# Variants of an antibody Fv against the regulator GbsR

The target was GbsR, a MarR-family DNA-binding transcriptional regulator from Actinomycetes.

Target sequence: MDEQLLDWVERVSAFLTEQYGQPPIAGRILGWLMICDPPEQSAAQIAGAIAASRASLTSNMRLLVGAGLVSKRTRRGERTTYFRMEDDAWERVIRARIASLASFRQLTKAGLDLAGRADPARLRDADRAFAWMAEVFEQAKGPGDA

Starting Fv, numbered sequentially along each of its heavy (H:) and light (L:) chains: VH: QVQLQESGPGLVKPSETLSLTCTVSGFSVALFVLHWVRQAPGKGLEWLGVINAFLGSLYNTPFTSRLTISVDTSKNQFSLKLSSVTAADTAVYYCARVNYGIFDHWGQGTLVTVSS VL: EIVLTQSPDFQSVTPKEKVTITCRASQSIGKYLHWYQQKPDQSPKLLIKHASTRESGIPSRFSGSGSGTDFTLTINSLEAEDAATYYCQQYLSYPYTFGQGTKLEIK

Here is the predicted structure of the unmutated complex.
């Protein structure tokens, strides 16, 4: 039971390492916070669950909190800080990724200006593809709006 | 072809700010995780920090108060500023692309000397 | 932070001999370790990724093994061009850390 859960968390982490360049500990934090019960976890609970040192957890958690994917708070009457995944974390990750891809169009536009009369079809095709992607996503409703 | 190239002043006075730019070609800084690493003369490699255009930056603990790493996606560049430098900050500074957790491309490195 | 300790710090080696370099992590890092080669006045070059997978274009005399805390880079039949400094690097967790390096020289 616990082995299947940890394997799933590790596979989420591998995906994030491959697709978003996150270190495995950062990916394990996100994977654990997606599935954990209760949804709010202390640093000690998270470190125990993902078999990470407290130092490694602290460093990688700072990145995730700074990115707005994880929030922290102190429960009433307690001094311990608890962490939970933001409700819109995955939408934010996806939108940020699309925005990053769309920004490549600044380079394709500059390239078309430099190429001038040559107007290479390969560059025009790239510019249109990224413009199309950015437009489609900008017009799309988020998962919460459906 | 992927290329990274560091540029900036080779000499910085103590207590001033070291400032470097990494100019990138062959990929977009908006799509990849970018790192700075340094190497003091005759010493090993020291990781300084990372920036991702959409997730932000993280700095190695000794540098948290002095280091700023930033990205300019319109110029396809990222940069490093290290304030309040001392002779201990004399090193070759590398920018590097990380892909799938791997430092797969490094700049040539630039030596920065901190001296009066 | 995860400390990586390499052994030896320095080794003078005869061509065609087998060389073994070890890297020990202060905590388990699974297989999240890379090996780099650095020649004088050059940037580091990836040799072995994920503890044991040789990078494309790297000669077959280089191999890596290990998991957890103990890792080994092996150079079978050393060649003169292999004189360099070798670094292990963990990528399990930020901050990324490197071993202190192992310098190989040819006798």
């Amino acid at each position: 039971m616990d082995e299947q859960l940890l394997d799933w968390v590790e596979r989420v982490s591998a995906f994030l390492t491959e697709q978003y360049g996150q270190p495995p500990i950062a990916g394990r934090i996100l994977g654990w916070l997606m599935i954990c019960d209760p949804p709010e976890q202390s640093a000690a609970q998270i470190a125990g669950a993902i078999a990470a040192s407290r130092a490694s957890l602290t460093s990688n958690m700072r990145l995730l909190v700074g990115a707005g994917l994880v929030s922290k708070r102190t429960r009433r009457g307690e001094r311990t800080t608890y962490f939970r995944m933001e409700d819109d974390a995955w939408e934010r990750v996806i939108r940020a990724r699309i925005a990053s891809l769309a920004s490549f169009r600044q380079l394709t536009k500059a390239g078309l200006d430099l190429a001038g009369r040559a107007d290479p079809a390969r560059l025009r095709d790239a510019d249109r593809a990224f413009a199309w992607m950015a437009e489609v996503f900008e017009q799309a409703k988020g998962p919460g709006d459906a | 072809q992927v290329q990274l190239q560091e540029s900036g002043p080779g000499l910085v006075k103590p207590s001033e700010t070291l400032s470097l730019t990494c100019t990138v070609s062959g990929f977009s800084v908006a799509l990849f995780v970018l790192h700075w690493v340094r190497q003091a003369p005759g010493k090993g490699l020291e990781w300084l920090g990372v920036i991702n255009a959409f997730l932000g930056s993280l700095y190695n603990t000794p540098f948290t108060s002095r280091l700023t790493i930033s990205v300019d996606t319109s110029k396809n560049q990222f940069s490093l500023k290290l304030s309040s430098v001392t002779a201990a900050d004399t090193a070759v500074y590398y920018c590097a692309r990380v892909n799938y957790g791997i430092f797969d491309h490094w700049g040539q490195g630039t030596l920065v000397t901190v001296s009066s | 932070e995860i400390v990586l300790t390499q052994s030896p710090d320095f080794q003078s080696v005869t061509p065609k001999e087998k060389v073994t370099i070890t890297c020990r992590a202060s905590q388990s890092i699974g297989k999240y370790l890379h090996w780099y080669q650095q020649k004088p006045d050059q940037s580091p070059k990836l040799l072995i990724k994920h503890a044991s997978t040789r990078e494309s274009g790297i000669p077959s005399r280089f191999s890596g093994s290990g998991s957890g805390t103990d890792f080994t880079l092996t150079i079978n039949s050393l060649e003169a061009e292999d004189a360099a400094t070798y670094y292990c690097q963990q990528y399990l967790s930020y901050p990324y850390t490197f071993g202190q390096g192992t310098k190989l020289e040819i006798k």

All structures and binding effects reported here were computed rather than measured and, however plausible, remain predictions.

## Around target Ser59 and Pro24

The first design introduced L:Pro95Gln into the starting Fv, which served as the reference until a variant outranked it. The proline, in CDR-L3, only grazed target Ser59. The mutation was predicted to weaken binding greatly, and no reliable model of the complex was obtained. Proline at this position commonly sets the shape of CDR-L3, so its loss may have displaced L:Leu92, L:Ser93 and L:Tyr94, all of which hydrogen-bonded to the target.

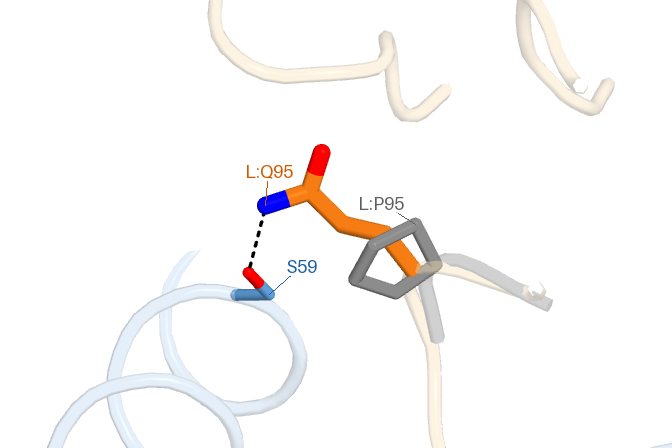
L:Pro95Gln is shown beside target Ser59, with the old side chain in gray, the new one in orange and the target in blue. In every panel, a dashed line is a polar contact in that particular model; the text follows the consensus of the predictions, so the two can differ.

H:Leu58Tyr replaced a CDR-H2 leucine that lay in light contact with target Ser59, Arg62 and Leu63. This variant lost much of its predicted affinity. It could not be placed on the target with confidence, so the tyrosine's contacts were unknown. A large, rigid ring may have been hard to accommodate against this helix.

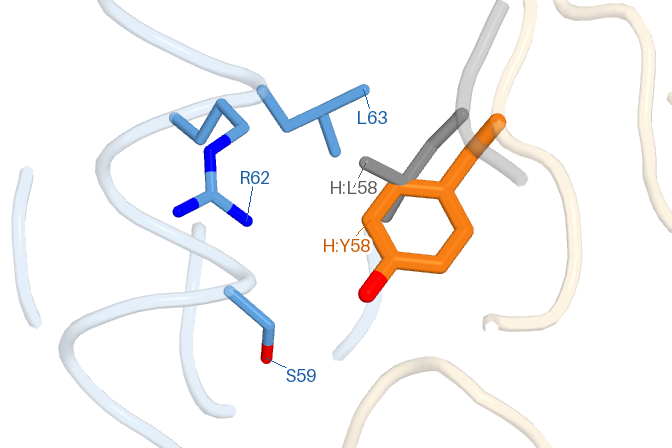
H:Leu58Tyr is shown with target Ser59, Arg62 and Leu63.

In CDR-L1, L:Tyr32Asn removed a ring that rested on target Pro24. The variant was expected to bind far more weakly than the reference, and its binding mode was uncertain. Aromatic rings stack well on proline, and a short, polar asparagine probably could not supply an equivalent surface.

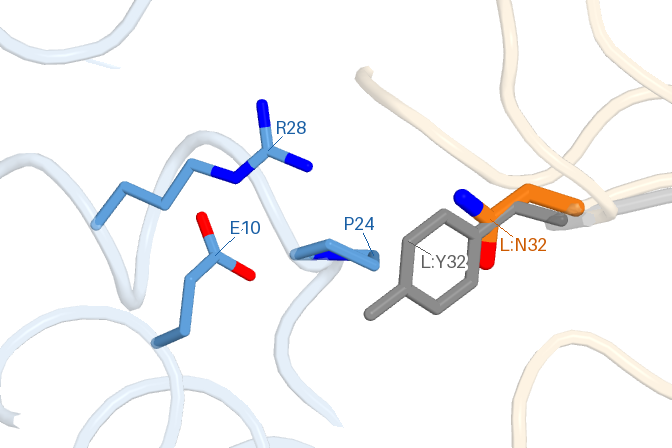
L:Tyr32Asn is shown with target Glu10, Pro24 and Arg28.

## Around target Tyr20, Gly21 and Gln22

H:Val33Ala shortened a CDR-H1 side chain that lay against target Gly21. With this mutation, the modelled complex was about as tight as before. Alanine made no consistent contact with the target, suggesting that the valine's contact contributed little. The starting Fv remained the reference.

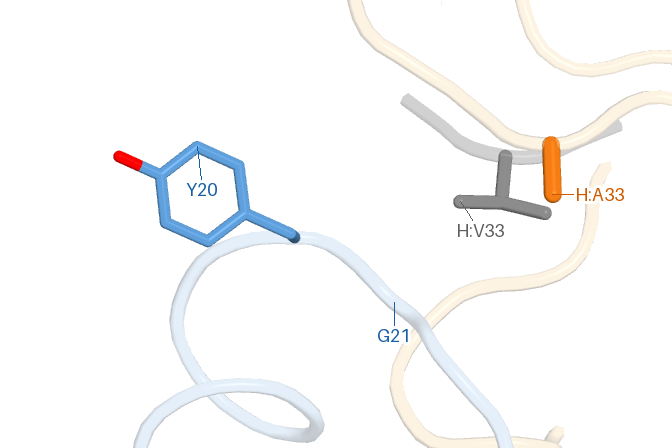
H:Val33Ala is shown with target Tyr20 and Gly21.

H:Leu55Phe enlarged a CDR-H2 residue that contacted target Gln22 and Ala67. The predictions marked it as beneficial for binding, and this design became the reference. Phenylalanine kept the contact with target Gln22, gave up Ala67 and reached Tyr20, Leu63, Leu64 and Leu69. Nearby, H:Leu58 settled against target Leu63. The ring probably filled a largely hydrophobic pocket that leucine had only partly occupied.

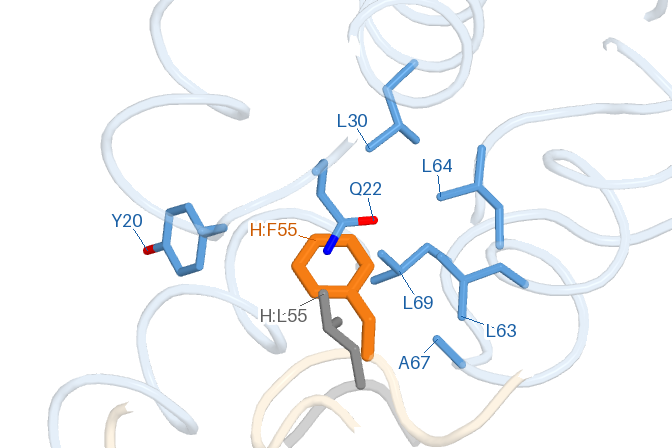
H:Leu55Phe is shown among target Tyr20, Gln22, Leu30, Leu63, Leu64, Ala67 and Leu69.

H:Phe55Tyr added a hydroxyl to the same ring, which sat among target Tyr20, Gln22 and the pocket leucines. Computed affinity decreased, and phenylalanine was retained. The tyrosine hydrogen-bonded to the backbone of target Tyr20 and touched Ala67, but no longer reached Leu64 or Leu69. A hydrogen bond between L:Gln27 and target Ser53 also disappeared. Satisfying the hydroxyl may have drawn the ring away from the leucines, at a cost that the new bond did not repay.

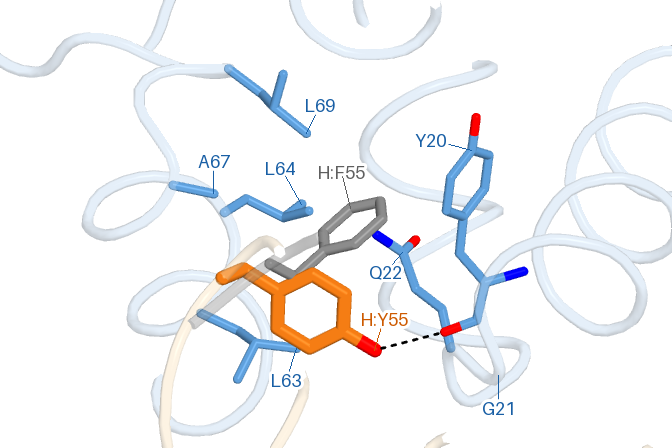
H:Phe55Tyr is shown among target Tyr20, Gly21, Gln22, Leu63, Leu64, Ala67 and Leu69.

## The target helices bearing Glu18 and Arg62

H:Tyr100Leu changed a CDR-H3 residue that leaned on target Glu18. It had no appreciable effect on predicted binding and was not carried forward. Leucine contacted both Thr17 and Glu18 of the target, so an aliphatic side chain appeared to serve as well here as an aromatic one.

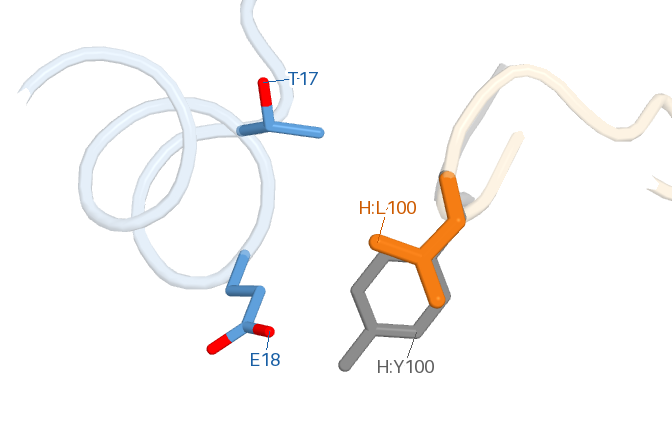
H:Tyr100Leu is shown with target Thr17 and Glu18.

H:Leu58Asp placed a negative charge where the leucine of the reference lay against target Arg62 and Leu63. The variant lost affinity in the calculation and was set aside. Aspartate formed a salt bridge with target Arg62 but did not reproduce the leucine's packing. Charged groups must shed water in order to pair, and the salt bridge was probably worth less than the nonpolar contact it replaced.

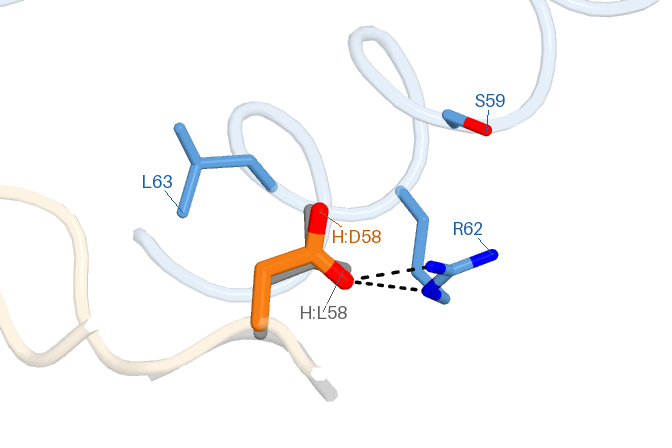
H:Leu58Asp is shown with target Ser59, Arg62 and Leu63.

H:Gly56Asp added a side chain at a CDR-H2 position that had only brushed target Leu63. Much weaker binding was expected than for the reference. No dependable bound structure emerged, so contacts could not explain the result. The loop may have needed a backbone conformation that favors glycine, or lacked room for a charged group so close to the target.

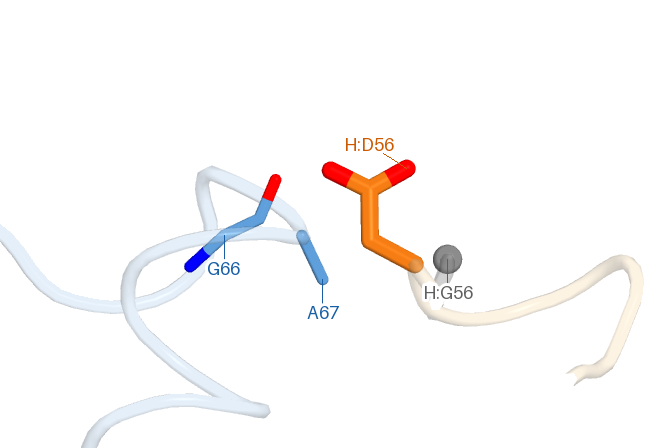
H:Gly56Asp is shown with target Gly66 and Ala67.

H:Tyr100Gly removed altogether the CDR-H3 side chain that met target Glu18. The complex was predicted to be essentially no different in strength, and the reference kept its tyrosine. Glycine made only marginal contact with target Thr17 and Glu18. Elsewhere, a hydrogen bond from H:Asn52 to the backbone of target Tyr20 was lost, as was the packing of H:Leu58 against target Leu63. Together with the leucine variant, this suggested that the H:Tyr100 side chain added little.

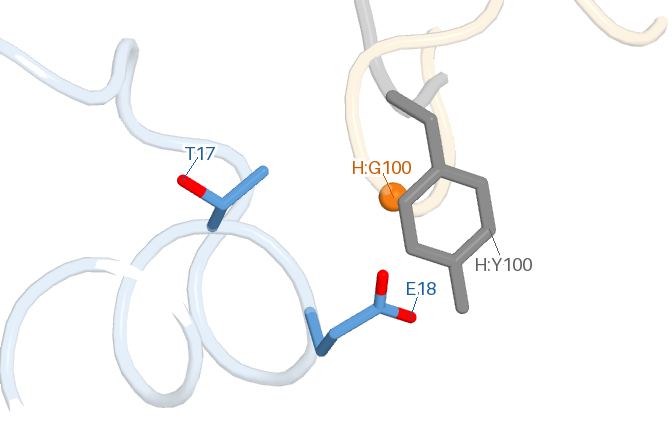
H:Tyr100Gly is shown with target Thr17 and Glu18.

## The surfaces facing CDR-H2 and CDR-L3

H:Phe54Glu substituted an acidic side chain for a CDR-H2 ring that touched target Tyr20, Ala96, Arg97 and Ser100. It counted as a gain for predicted binding, and the H:Phe54Glu/H:Leu55Phe design became the reference. Glutamate formed a salt bridge with target Arg97 while lying against Tyr20, Val93 and the arginine itself, and H:Phe55 gained a contact with target Leu30. Glutamate seemed long enough to pair its charge while preserving packing, which may explain the contrast with H:Leu58Asp.

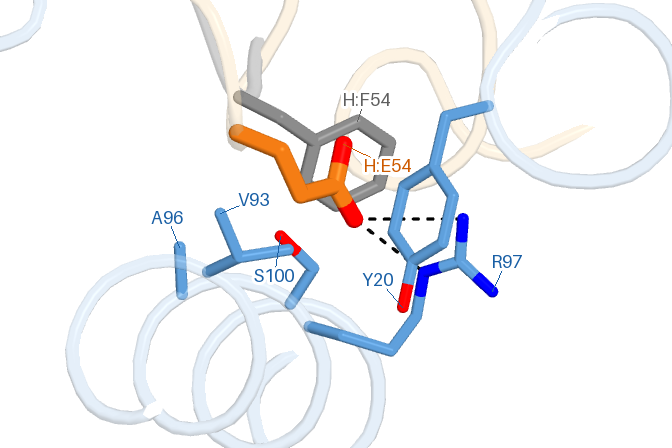
H:Phe54Glu is shown among target Tyr20, Val93, Ala96, Arg97 and Ser100.

H:Asn52Ser shortened a CDR-H2 residue that, in this reference, only skimmed target Gln22. Predicted affinity increased, and the mutation was added to the reference. Serine touched that glutamine just as lightly, so its own contacts did not account for the gain. However, H:Glu54 now met target Ala96, and L:Tyr94 gained a hydrogen bond to target Gln22. The smaller residue may have let its neighbors seat more closely.

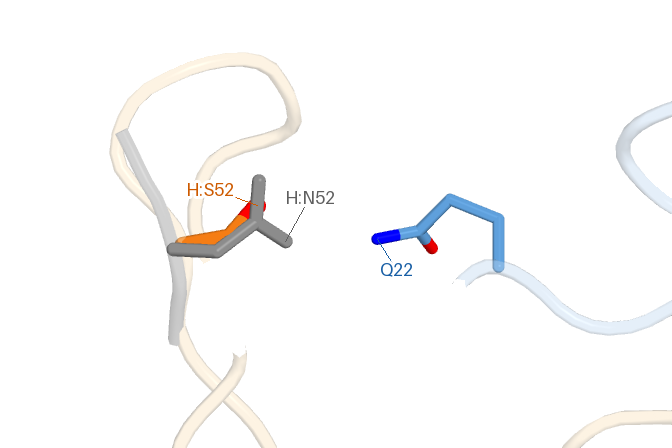
H:Asn52Ser is shown with target Gln22.

H:Leu58Asp was then tested in the updated reference, where the leucine still rested on target Arg62 and Leu63. It again weakened modelled binding, and leucine was kept. This time aspartate maintained contact with target Leu63 as well as forming the salt bridge to Arg62. Loss of that contact was therefore unlikely to be the whole explanation. Together with the tyrosine variant, the results pointed to a preference for a medium-sized, nonpolar side chain.

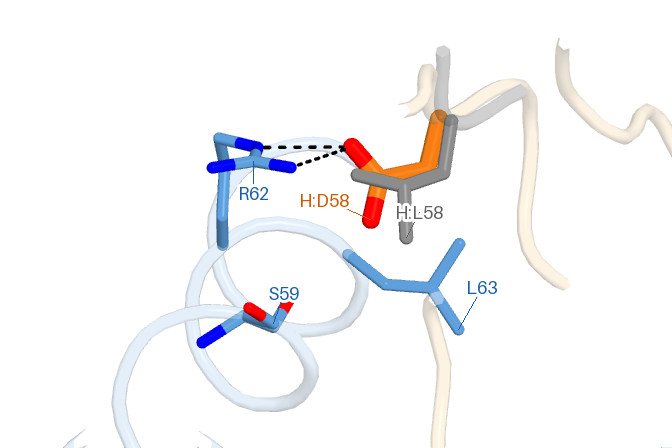
H:Leu58Asp is shown beside target Ser59, Arg62 and Leu63.

L:Leu92Phe enlarged a CDR-L3 residue that covered target Pro24 and Ile25 and shared a backbone-to-backbone hydrogen bond with the latter. Computed affinity was maintained, and the reference did not change. Phenylalanine preserved these interactions and also reached target Arg28. The contacts common to both residues probably mattered more than the added one.

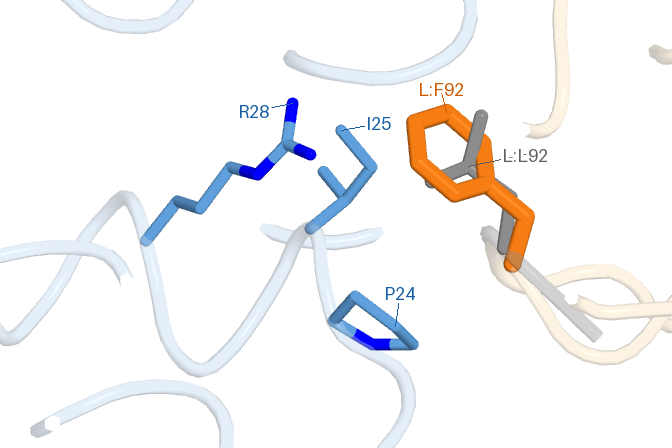
L:Leu92Phe is shown with target Pro24, Ile25 and Arg28.

## The interface as a whole

The best design overall was H:Asn52Ser/H:Phe54Glu/H:Leu55Phe, with all three mutations in CDR-H2. It was predicted to bind far better than the starting Fv, and its interface was modelled with confidence.

Its sequence was: VH: QVQLQESGPGLVKPSETLSLTCTVSGFSVALFVLHWVRQAPGKGLEWLGVISAEFGSLYNTPFTSRLTISVDTSKNQFSLKLSSVTAADTAVYYCARVNYGIFDHWGQGTLVTVSS VL: EIVLTQSPDFQSVTPKEKVTITCRASQSIGKYLHWYQQKPDQSPKLLIKHASTRESGIPSRFSGSGSGTDFTLTINSLEAEDAATYYCQQYLSYPYTFGQGTKLEIK

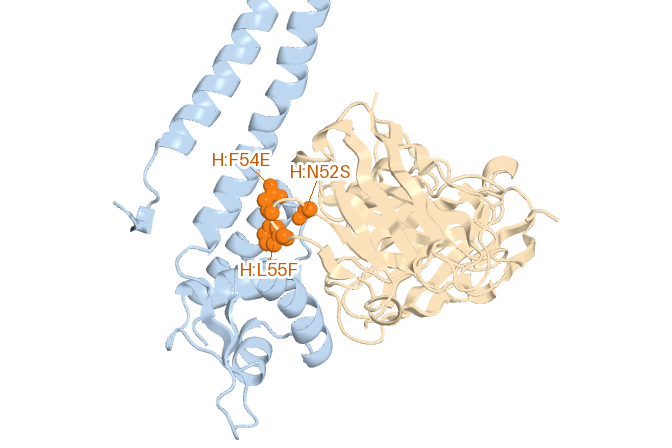
The whole final complex is shown with the target in pale blue, the binder in pale orange and the side chains that differ from the start as orange spheres.

In the heavy chain, the predictions favored a nonpolar aromatic ring at H:55, in the pocket lined by target Leu16, Tyr20, Leu63, Leu64 and Leu69, with glutamate at H:54 to pair with target Arg97. Around these, they preferred a small serine at H:52, glycine at H:56 and an aliphatic leucine at H:58 against target Arg62 and Leu63. H:Ala30 and H:Leu31 also contacted target Ser100, and the backbone of H:Tyr59 hydrogen-bonded to target Arg62, but these positions were not varied.

In the light chain, the predictions favored an aromatic side chain at L:32 over target Pro24, and proline at L:95. The proline probably supported the stretch from L:Leu92 to L:Tyr94, which hydrogen-bonded to target Gln22, Ile25, Ser56 and Asn60. Either leucine or phenylalanine served at L:92, while H:33 and H:100 tolerated smaller residues.

The changes to avoid, on these predictions, were tyrosine at H:55, tyrosine or aspartate at H:58, aspartate at H:56, asparagine at L:32 and glutamine at L:95. A new hydrogen bond or salt bridge was not enough by itself, and near target Leu63 the predictions consistently favored well-fitted nonpolar side chains over polar replacements.